# Mutating a minibinder against a Serratia LprI family protein

The target is a lysozyme inhibitor LprI family protein from Serratia.

Target sequence: MKRSSVPLTILCSSTLFLGAWFITSGKAISEINADKNIAITVSTNGDPLSECYHATEGESRIAIAKCLQDELDAAEKGLIITYSKVMEGIKSTHSAGADAALKSLQLSQKAFESFRDAECQRVDDAAFGGSGGSDFKQACKVRLTRWRIDELRNN

Starting binder sequence: SDSRLRARFIRATLRIVRKQRDDPELLEAFMSLLNAANLSPEEYRELYGEAPDVIEAYERSRQ

Here is the predicted structure of the unmutated complex.
């Protein structure tokens, strides 16, 4: 049931003040423009490859691979920290169900790591040996690892 | 059985932690995982022998 599409009529405030000062506010057009703001797809926040293209603009193509590795290192660090917090949270309940919850957490993490590796290899292979395949693989790992962090935090 | 799987997970995590071992929050998280892994005494001995740099960094971060 998708009622949120109704505000489509109305309008993100950002387009709303074209020019630099629109940056600061969505004031007048807090309506609405089914316009460029509907292009939520500019959310580079979930697309590591796009992030790294932007971060390395004007540099050699090798810089993209390094950017993706740095993003993967950061995502993997975040996952270790988040997993540990969830684990400690379960232990601190001292619940009769804690052992089962810890076991299922461990098993789901193993399943996630196996899936991530296989799926991101599939993404690489889908490039048919093309020169971007390893970058696609790394970006895939970053995206899935960020997804896993969010899942562990929120669910 | 499951302890071998848990030890393998800890070793994979150790590779990540080494790259960023000046981060106290990451070190704390790693030690929590290691202590909760419920490994055999031999497995703990091996892992502590593999990670003296990380253990030392953790101990420094607590001072």
């Amino acid at each position: 049931m998708k009622r949120s599409s109704v505000p489509l009529t109305i309008l993100c405030s950002s387009t709303l003040f074209l020019g630099a000062w629109f940056i600061t506010s969505g004031k007048a057009i807090s309506e609405i423009n089914a316009d460029k703001n509907i292009a939520i797809t500019v959310s580079t926040n979930g697309d590591p490859l796009s992030e790294c293209y932007h971060a390395t603009e004007g540099e050699s193509r090798i810089a993209i691979a390094k950017c993706l590795q740095d993003e993967l290192d950061a995502a993997e660090k975040g996952l270790i920290i988040t997993y540990s917090k969830v684990m400690e949270g379960i232990k601190s309940t001292h619940s009769a169900g804690a052992d089962a919850a810890l076991k299922s957490l461990q098993l789901s993490q193993k399943a996630f790591e196996s899936f991530r590796d296989a799926e991101c290899q599939r993404v690489d292979d889908a490039a048919f040996g093309g020169s971007g395949g390893s970058d696609f693989k790394q970006a895939c790992k970053v995206r899935l690892t960020r997804w896993r962090i969010d899942e562990l935090r929120n669910n | 059985s499951d302890s071998r799987l848990r030890a393998r997970f800890i070793r994979a995590t150790l590779r990540i932690v080494r790259k960023q071992r000046d981060d106290p929050e990451l070190l704390e998280a790693f030690m929590s995982l290691l202590n909760a892994a419920n490994l055999s005494p031999e497995e703990y001995r091996e892992l502590y022998g593999e990670a003296p740099d990380v253990i030392e960094a953790y101990e420094r971060s607590r001072q």

All structures and binding outcomes here are computed predictions, not measurements.

## Gln20→Asn

The binder's loop residue Gln20 hydrogen-bonds to the backbone of target Asp73 and rests against target Lys77. Does Gln20→Asn loosen the starting design's hold?

Prediction: No, the hold is about the same. The shorter amide loses the hydrogen bond and only grazes Lys77, so these contacts seem dispensable. The starting design remains the running best.

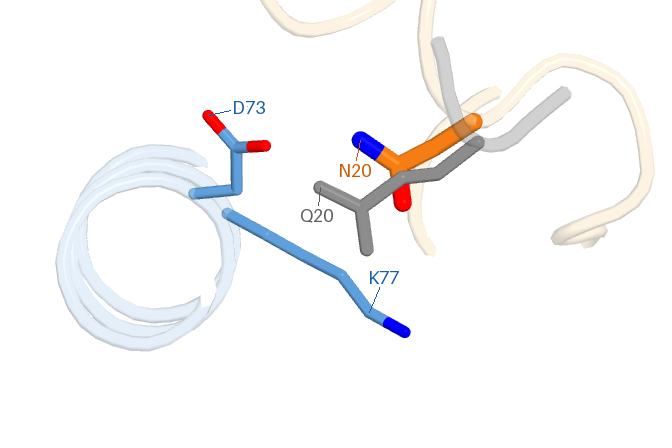
Gln20→Asn beside target Asp73 and Lys77, with the old side chain gray, the new one orange and target residues blue. Here and below, any dashes link polar atoms that lie close in one sampled model; only those that persist from model to model count as bonds in the text.

## Arg6→Gln and Ala36→Arg

Arg6, in the binder's first helix, touches target Gln106; Ala36, in its second, touches target Met87. Does binding rise after Arg6→Gln and Ala36→Arg?

Prediction: No, it falls sharply, and no reliable pose emerges. A long, charged arginine may fit poorly against Met87, but losing Arg6 could matter as much. Neither mutation is kept.

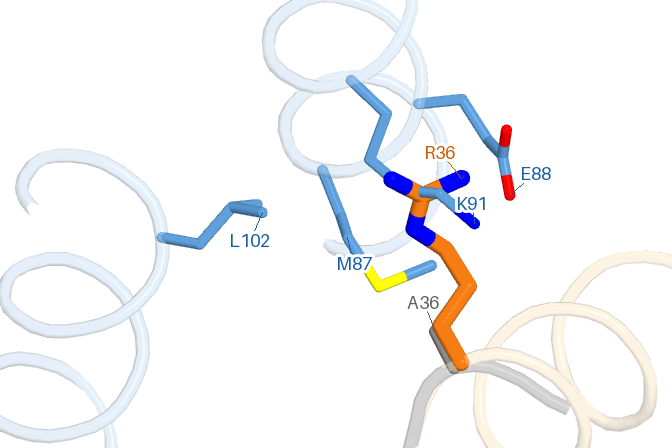
Ala36→Arg, overlaid on the earlier pose, near target Met87, Glu88 and Lys91.

## Leu5→Ala

Leu5, in the first helix, lies against target Lys110. In which direction does Leu5→Ala shift affinity?

Prediction: Upward; affinity likely rises. Ala5 makes no lasting target contact, so the contacts do not explain the gain, although alanine generally suits helices. This variant becomes the running best.

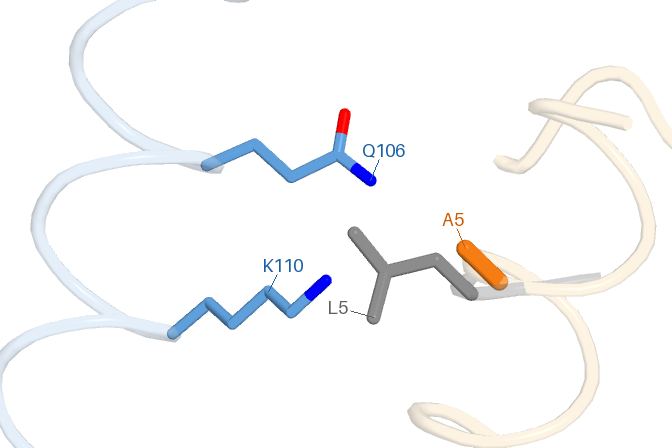
Leu5→Ala near target Gln106 and Lys110.

## Asp23→Asn and Leu26→Val

The loop residue Asp23 forms a salt bridge with target Lys77. Leu26, in the second helix, covers target Lys77, Ile80 and Ile81. Do Asp23→Asn and Leu26→Val weaken the hold?

Prediction: Yes, greatly, and the binder has no dependable placement. Asparagine lacks the charge for the bridge, and valine has less reach toward the isoleucines. Either could be responsible, and both are dropped.

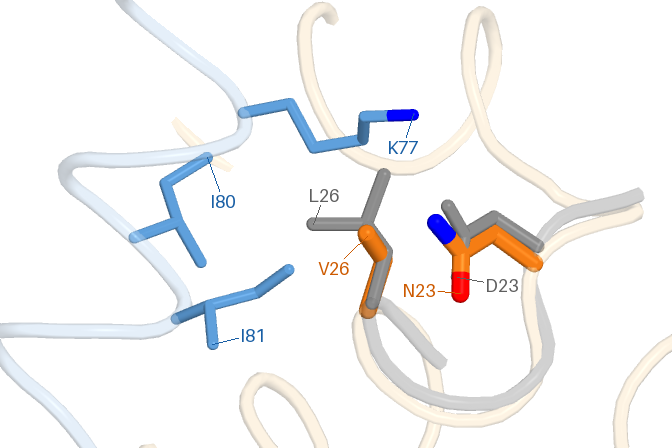
Leu26→Val and Asp23→Asn, overlaid on the earlier pose, with target Lys77, Ile80 and Ile81.

## Phe9→Lys and Leu26→Tyr

Phe9, in the first helix, contacts target Tyr83 and Gln109, while Leu26 meets target Lys77, Ile80 and Ile81. Does binding rise with Phe9→Lys and Leu26→Tyr?

Prediction: No, it drops steeply, leaving the pose uncertain. Lysine removes an aromatic partner for Tyr83, and tyrosine may crowd the space that leucine fills. Their effects cannot be separated, and the running best stands.

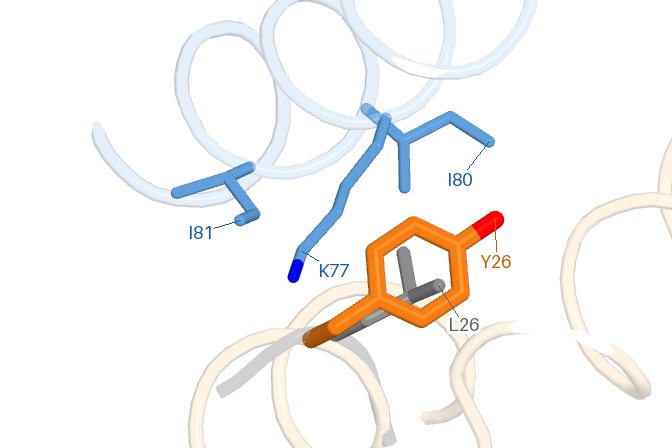
Leu26→Tyr beside target Lys77, Ile80 and Ile81.

## Leu33→Ile

Leu33, in the second helix, sits against target Tyr83, Ser84 and Met87. Which way does Leu33→Ile move affinity?

Prediction: Upward. Ile33 touches the same residues. It is similarly hydrophobic but branches closer to the backbone, which may fit this largely nonpolar patch more snugly. The mutation joins Ala5 in the running best.

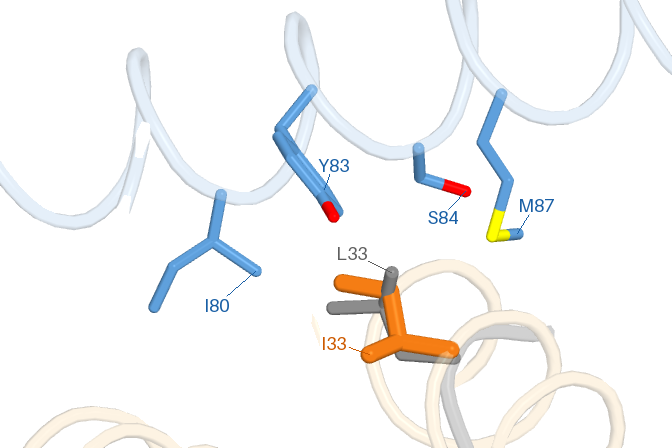
Leu33→Ile among target Ile80, Tyr83, Ser84 and Met87.

## Glu25→Arg

Glu25, in the second helix, leans on target Ile81 and forms a salt bridge with target Lys85. Does Glu25→Arg reduce the binder's grip?

Prediction: Yes, severely, and no trustworthy pose remains. Reversing the charge probably turns attraction to Lys85 into repulsion. The running best keeps Glu25.

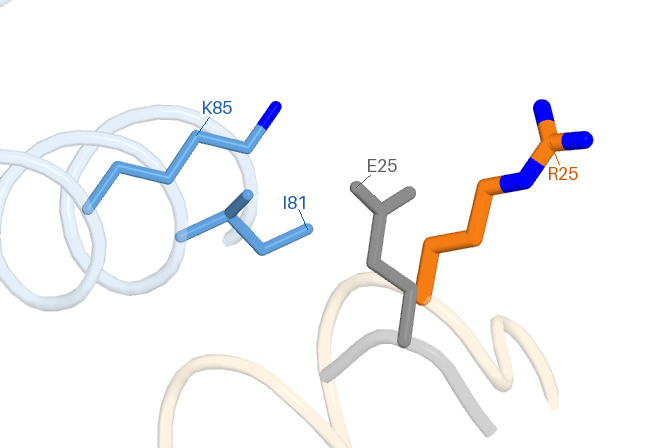
Glu25→Arg, overlaid on the earlier pose, beside target Ile81 and Lys85.

## Lys19→Ser

Lys19, in the first helix, forms a salt bridge with target Asp73. Does binding increase after Lys19→Ser?

Prediction: No, it falls by a wide margin. Short and uncharged, Ser19 has no persistent target contact. The lost bridge is the likely cause, and Lys19 stays.

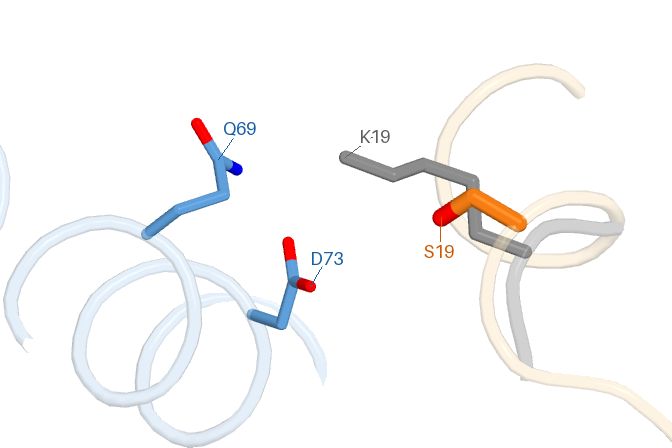
Lys19→Ser near target Gln69 and Asp73.

## Ile16→Leu and Ser32→Tyr

Ile16, in the first helix, contacts target Glu76 and Ile80. Ser32, in the second, just brushes target Ser84, Met87 and Glu88. Where do Ile16→Leu and Ser32→Tyr take affinity?

Prediction: Far downward. Leu16 keeps the same partners, and Tyr32 lies against Met87 and Glu88. Binder Ala36 trades Met87 for target Lys91, and binder Asp2 gains a salt bridge with target Lys103. The ring may displace Ala36, or leucine may fit less well, but the contacts do not settle it. Both mutations are discarded.

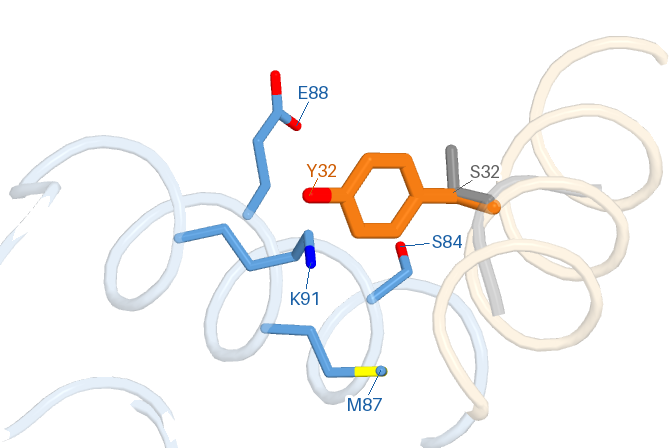
Ser32→Tyr with target Ser84, Met87, Glu88 and Lys91.

## Ser32→Arg and Asn38→Gly

Ser32 only skims target Ser84, Met87 and Glu88, and the loop residue Asn38 has no regular target contact. Do Ser32→Arg and Asn38→Gly loosen the hold?

Prediction: Yes, drastically, with no clear pose. Glycine could make the loop too flexible, but this pair cannot show which mutation is at fault. The running best is unchanged.

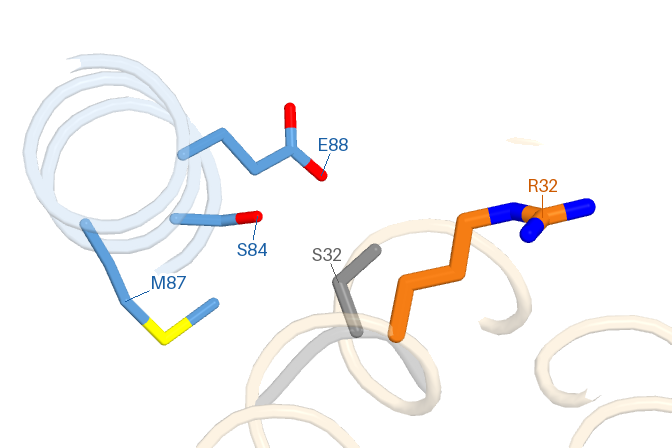
Ser32→Arg, overlaid on the earlier pose, near target Ser84, Met87 and Glu88.

## Arg6→Met

Arg6 rests against target Gln106. Does binding rise when Arg6→Met is made alone?

Prediction: No, it falls sharply. Met6 still touches Gln106, but the pose shifts. Binder Arg15 gains a salt bridge with target Glu76, while binder Gln20 and Asp23 lose their packing against target Asp73 and Lys77, respectively. Arginine's charge or length may help position the binder, which would also fit the result with Gln6. Arg6 is retained.

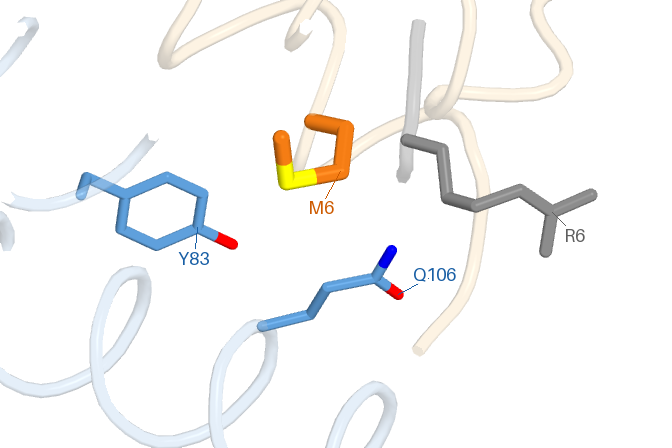
Arg6→Met beside target Tyr83 and Gln106.

## Ser1→Met, Arg8→Glu and Ala12→Ser

Ser1, at the binder's amino terminus, has no consistent target contact, nor do Arg8 and Ala12 in the first helix. How do Ser1→Met, Arg8→Glu and Ala12→Ser shift affinity?

Prediction: Affinity likely rises. Met1 settles against target Gln106, Leu107 and Lys110, Ser12 grazes target Glu113, and Glu8 makes no steady contact. Methionine's flexible, nonpolar chain plausibly suits Leu107 and the hydrocarbon stem of Lys110, though its contribution is not isolated. All three enter the running best.

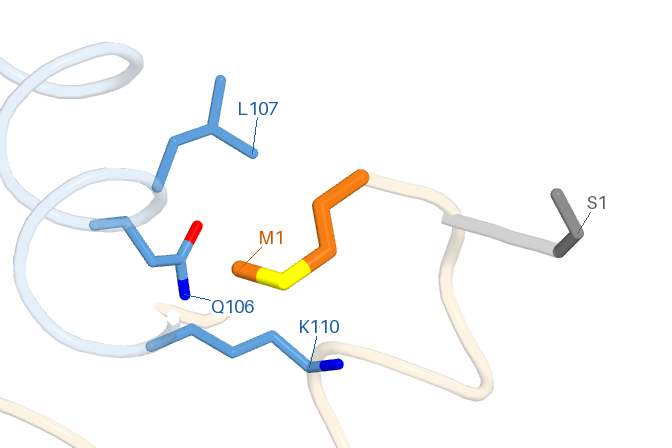
Ser1→Met, with the old binder overlaid on the new pose, beside target Gln106, Leu107 and Lys110.

## Ala5→Pro, Ile16→Asn and Leu26→Lys

Ala5 lightly touches target Lys110, Ile16 meets target Glu76 and Ile80, and Leu26 meets target Lys77 and Ile80. Do Ala5→Pro, Ile16→Asn and Leu26→Lys weaken the grip?

Prediction: Yes, heavily, and the placement becomes unreliable. Proline can disrupt a helix, while the other mutations put polar groups against Ile80 and a positive charge near Lys77. Any of these could contribute, and none is kept.

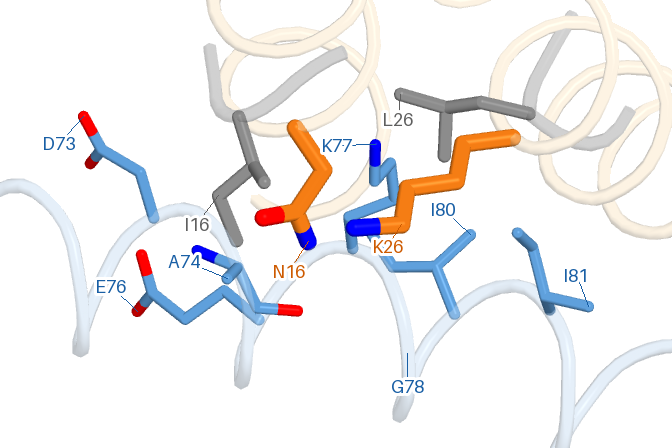
Leu26→Lys and Ile16→Asn, overlaid on the earlier pose, around target Glu76, Lys77 and Ile80.

## Met1→Tyr

Met1 contacts target Gln106, Leu107 and Lys110. Does Met1→Tyr raise binding?

Prediction: No, it falls. Tyr1 keeps Gln106 and Leu107, hydrogen-bonds to Gln106 and reaches target Lys103, but loses Lys110. A flexible chain may follow this surface better than a rigid ring, even one that adds a hydrogen bond. Met1 stays.

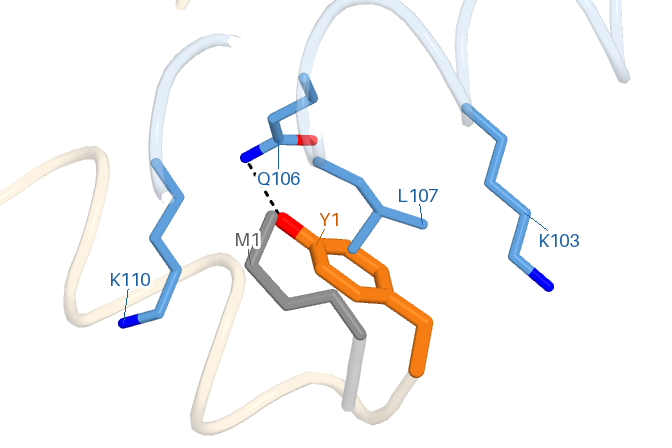
Met1→Tyr with target Lys103, Gln106, Leu107 and Lys110.

## Ala36→Leu

Ala36 sits against target Met87. In which direction does Ala36→Leu move affinity?

Prediction: Downward. Leu36 touches target Met87, Glu88 and Lys91, and binder Ser32 gains a hydrogen bond to Glu88. However, binder Glu25 loses its salt bridge with target Lys85, and binder Gln20 leaves target Lys77. Extra bulk here may lever more distant contacts apart, consistent with the result for the Arg36 variant. The running best keeps Ala36.

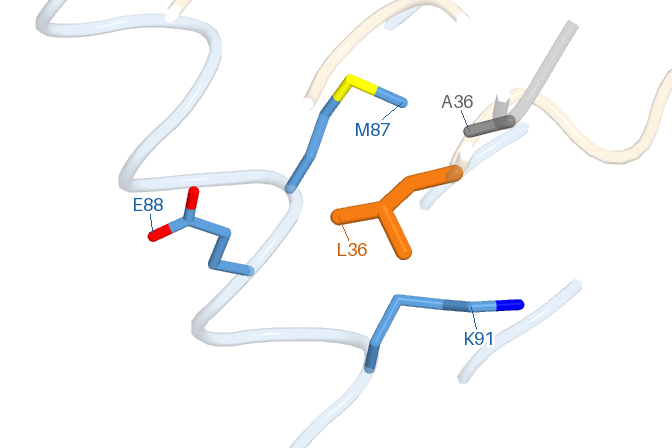
Ala36→Leu beside target Met87, Glu88 and Lys91.

## Phe9→Trp and Ser32→Arg

Phe9 contacts target Tyr83, Gln109 and Glu113, while Ser32 skims target Ser84, Met87 and Glu88. Do Phe9→Trp and Ser32→Arg reduce the hold?

Prediction: No, the hold becomes firmer. Trp9 keeps Tyr83 and Gln109 and hydrogen-bonds to Glu113, which a phenylalanine side chain cannot do. Arg32 lies against the oppositely charged Glu88. Either may help, and both join the running best. Since Arg32 is tolerated here, Gly38 becomes the likelier cause of the earlier loss, although the surrounding sequence differs.

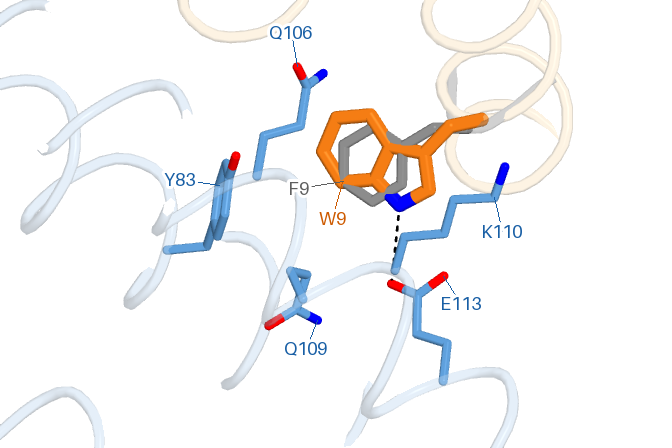
Phe9→Trp among target Tyr83, Gln109 and Glu113.

## Trp9→Ser, Leu26→Tyr and Ala29→Ser

Trp9 engages target Tyr83, Gln109 and Glu113, and Leu26 touches target Lys77 and Ile80. Ala29, in the second helix, rests on target Ile80 and Ile81. Does binding rise after Trp9→Ser, Leu26→Tyr and Ala29→Ser?

Prediction: No, it falls steeply, without a credible pose. The variant removes an aromatic ring and brings hydroxyl groups to a hydrophobic patch, and either change could be costly. All three mutations are dropped.

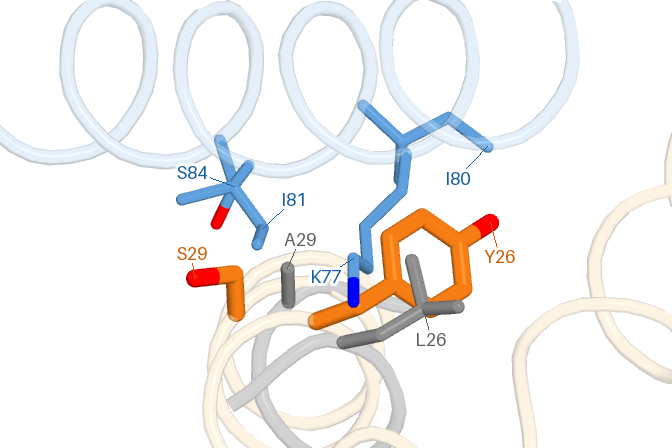
Leu26→Tyr and Ala29→Ser, overlaid on the earlier pose, with target Lys77, Ile80 and Ile81.

## Leu26→Tyr and Ala29→Gln

Leu26 contacts target Lys77 and Ile80, and Ala29 contacts target Ile80 and Ile81. Which way do Leu26→Tyr and Ala29→Gln shift affinity?

Prediction: Strongly downward, with the pose unresolved. Both replacements are larger and more polar, and probably crowd the target's isoleucines. Trp9 is intact, so changes at this patch alone suffice for the loss. The running best stands.

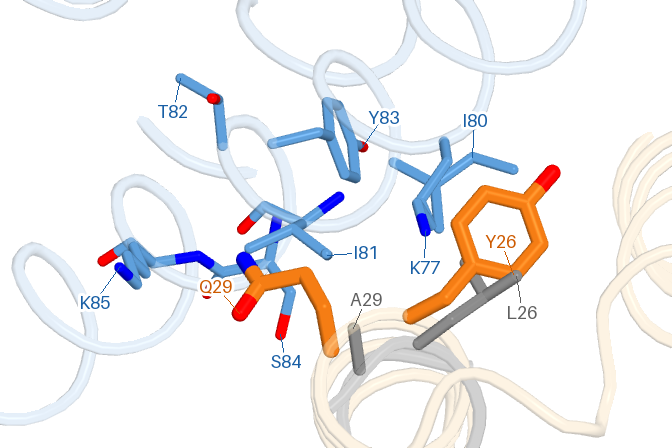
Leu26→Tyr and Ala29→Gln, overlaid on the earlier pose, near target Lys77, Ile80, Ile81 and Ser84.

## Ile16→Ser, Gln20→Arg and Leu26→Ala

Ile16 touches target Glu76 and Ile80, and Leu26 touches target Lys77 and Ile80. Gln20 contacts target Asp73 and Lys77 and hydrogen-bonds to the Asp73 backbone. Do Ile16→Ser, Gln20→Arg and Leu26→Ala loosen the hold?

Prediction: Yes, greatly, and no convincing pose appears. The smaller side chains probably uncover Ile80, while Arg20 may repel Lys77. Their shares are unknown, and none is carried forward.

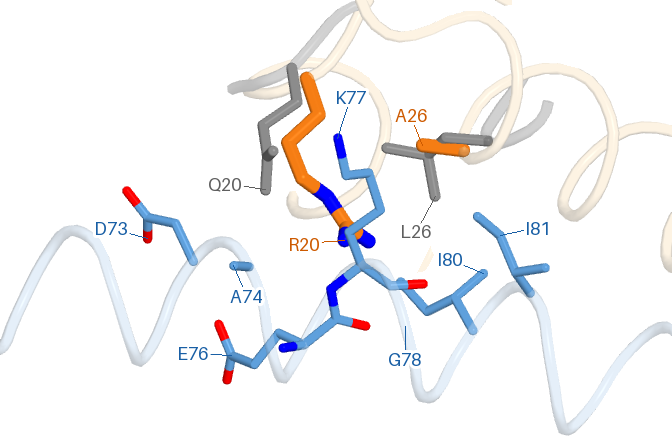
Gln20→Arg and Leu26→Ala, overlaid on the earlier pose, around target Asp73, Lys77 and Ile80.

## The final design

The best design overall carries Ser1→Met, Leu5→Ala, Arg8→Glu, Phe9→Trp, Ala12→Ser, Ser32→Arg and Leu33→Ile. It is predicted to bind far better than the starting design, and its interface is modelled with confidence.

Final binder sequence: MDSRARAEWIRSTLRIVRKQRDDPELLEAFMRILNAANLSPEEYRELYGEAPDVIEAYERSRQ

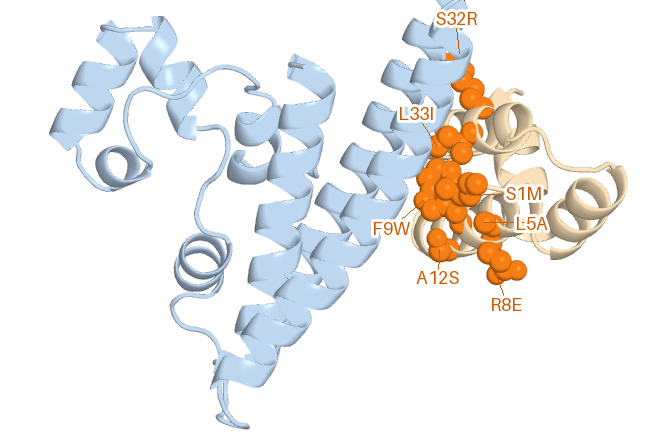
The whole final complex, with the target pale blue, the binder pale orange and side chains that differ from the start as orange spheres.

## What this target wants from a binder

The predictions favor close-fitting hydrophobic side chains at the center. Binder Ile16, Leu26 and Ala29, alongside Thr13, cover target Ile80, with Ala29 also reaching Ile81. Every variant altering position 16, 26 or 29 fares far worse, though always with several mutations at once. Against target Tyr83 and Met87, isoleucine is preferred to leucine at binder position 33, and position 36 does best with a small alanine.

Around this core, the predictions favor complementary charges: binder Lys19 for target Asp73, and binder Glu25 for target Lys85. Binder Arg6, beside target Gln106, is also worth keeping. The pairing of binder Asp23 with target Lys77 looks useful but is not tested alone, whereas binder position 20 accepts either glutamine or asparagine.

Near target Leu107 and Lys110, the predictions favor methionine over tyrosine at binder position 1, and alanine over leucine at position 5. Binder Trp9, offering a ring to target Tyr83 and a hydrogen bond to target Glu113, is favored together with binder Arg32 beside target Glu88.

The changes to avoid are removing or reversing the paired charges, putting polar or bulky groups against the target's isoleucines, and enlarging binder position 36. Added contacts in one place can cost others elsewhere and lower predicted affinity.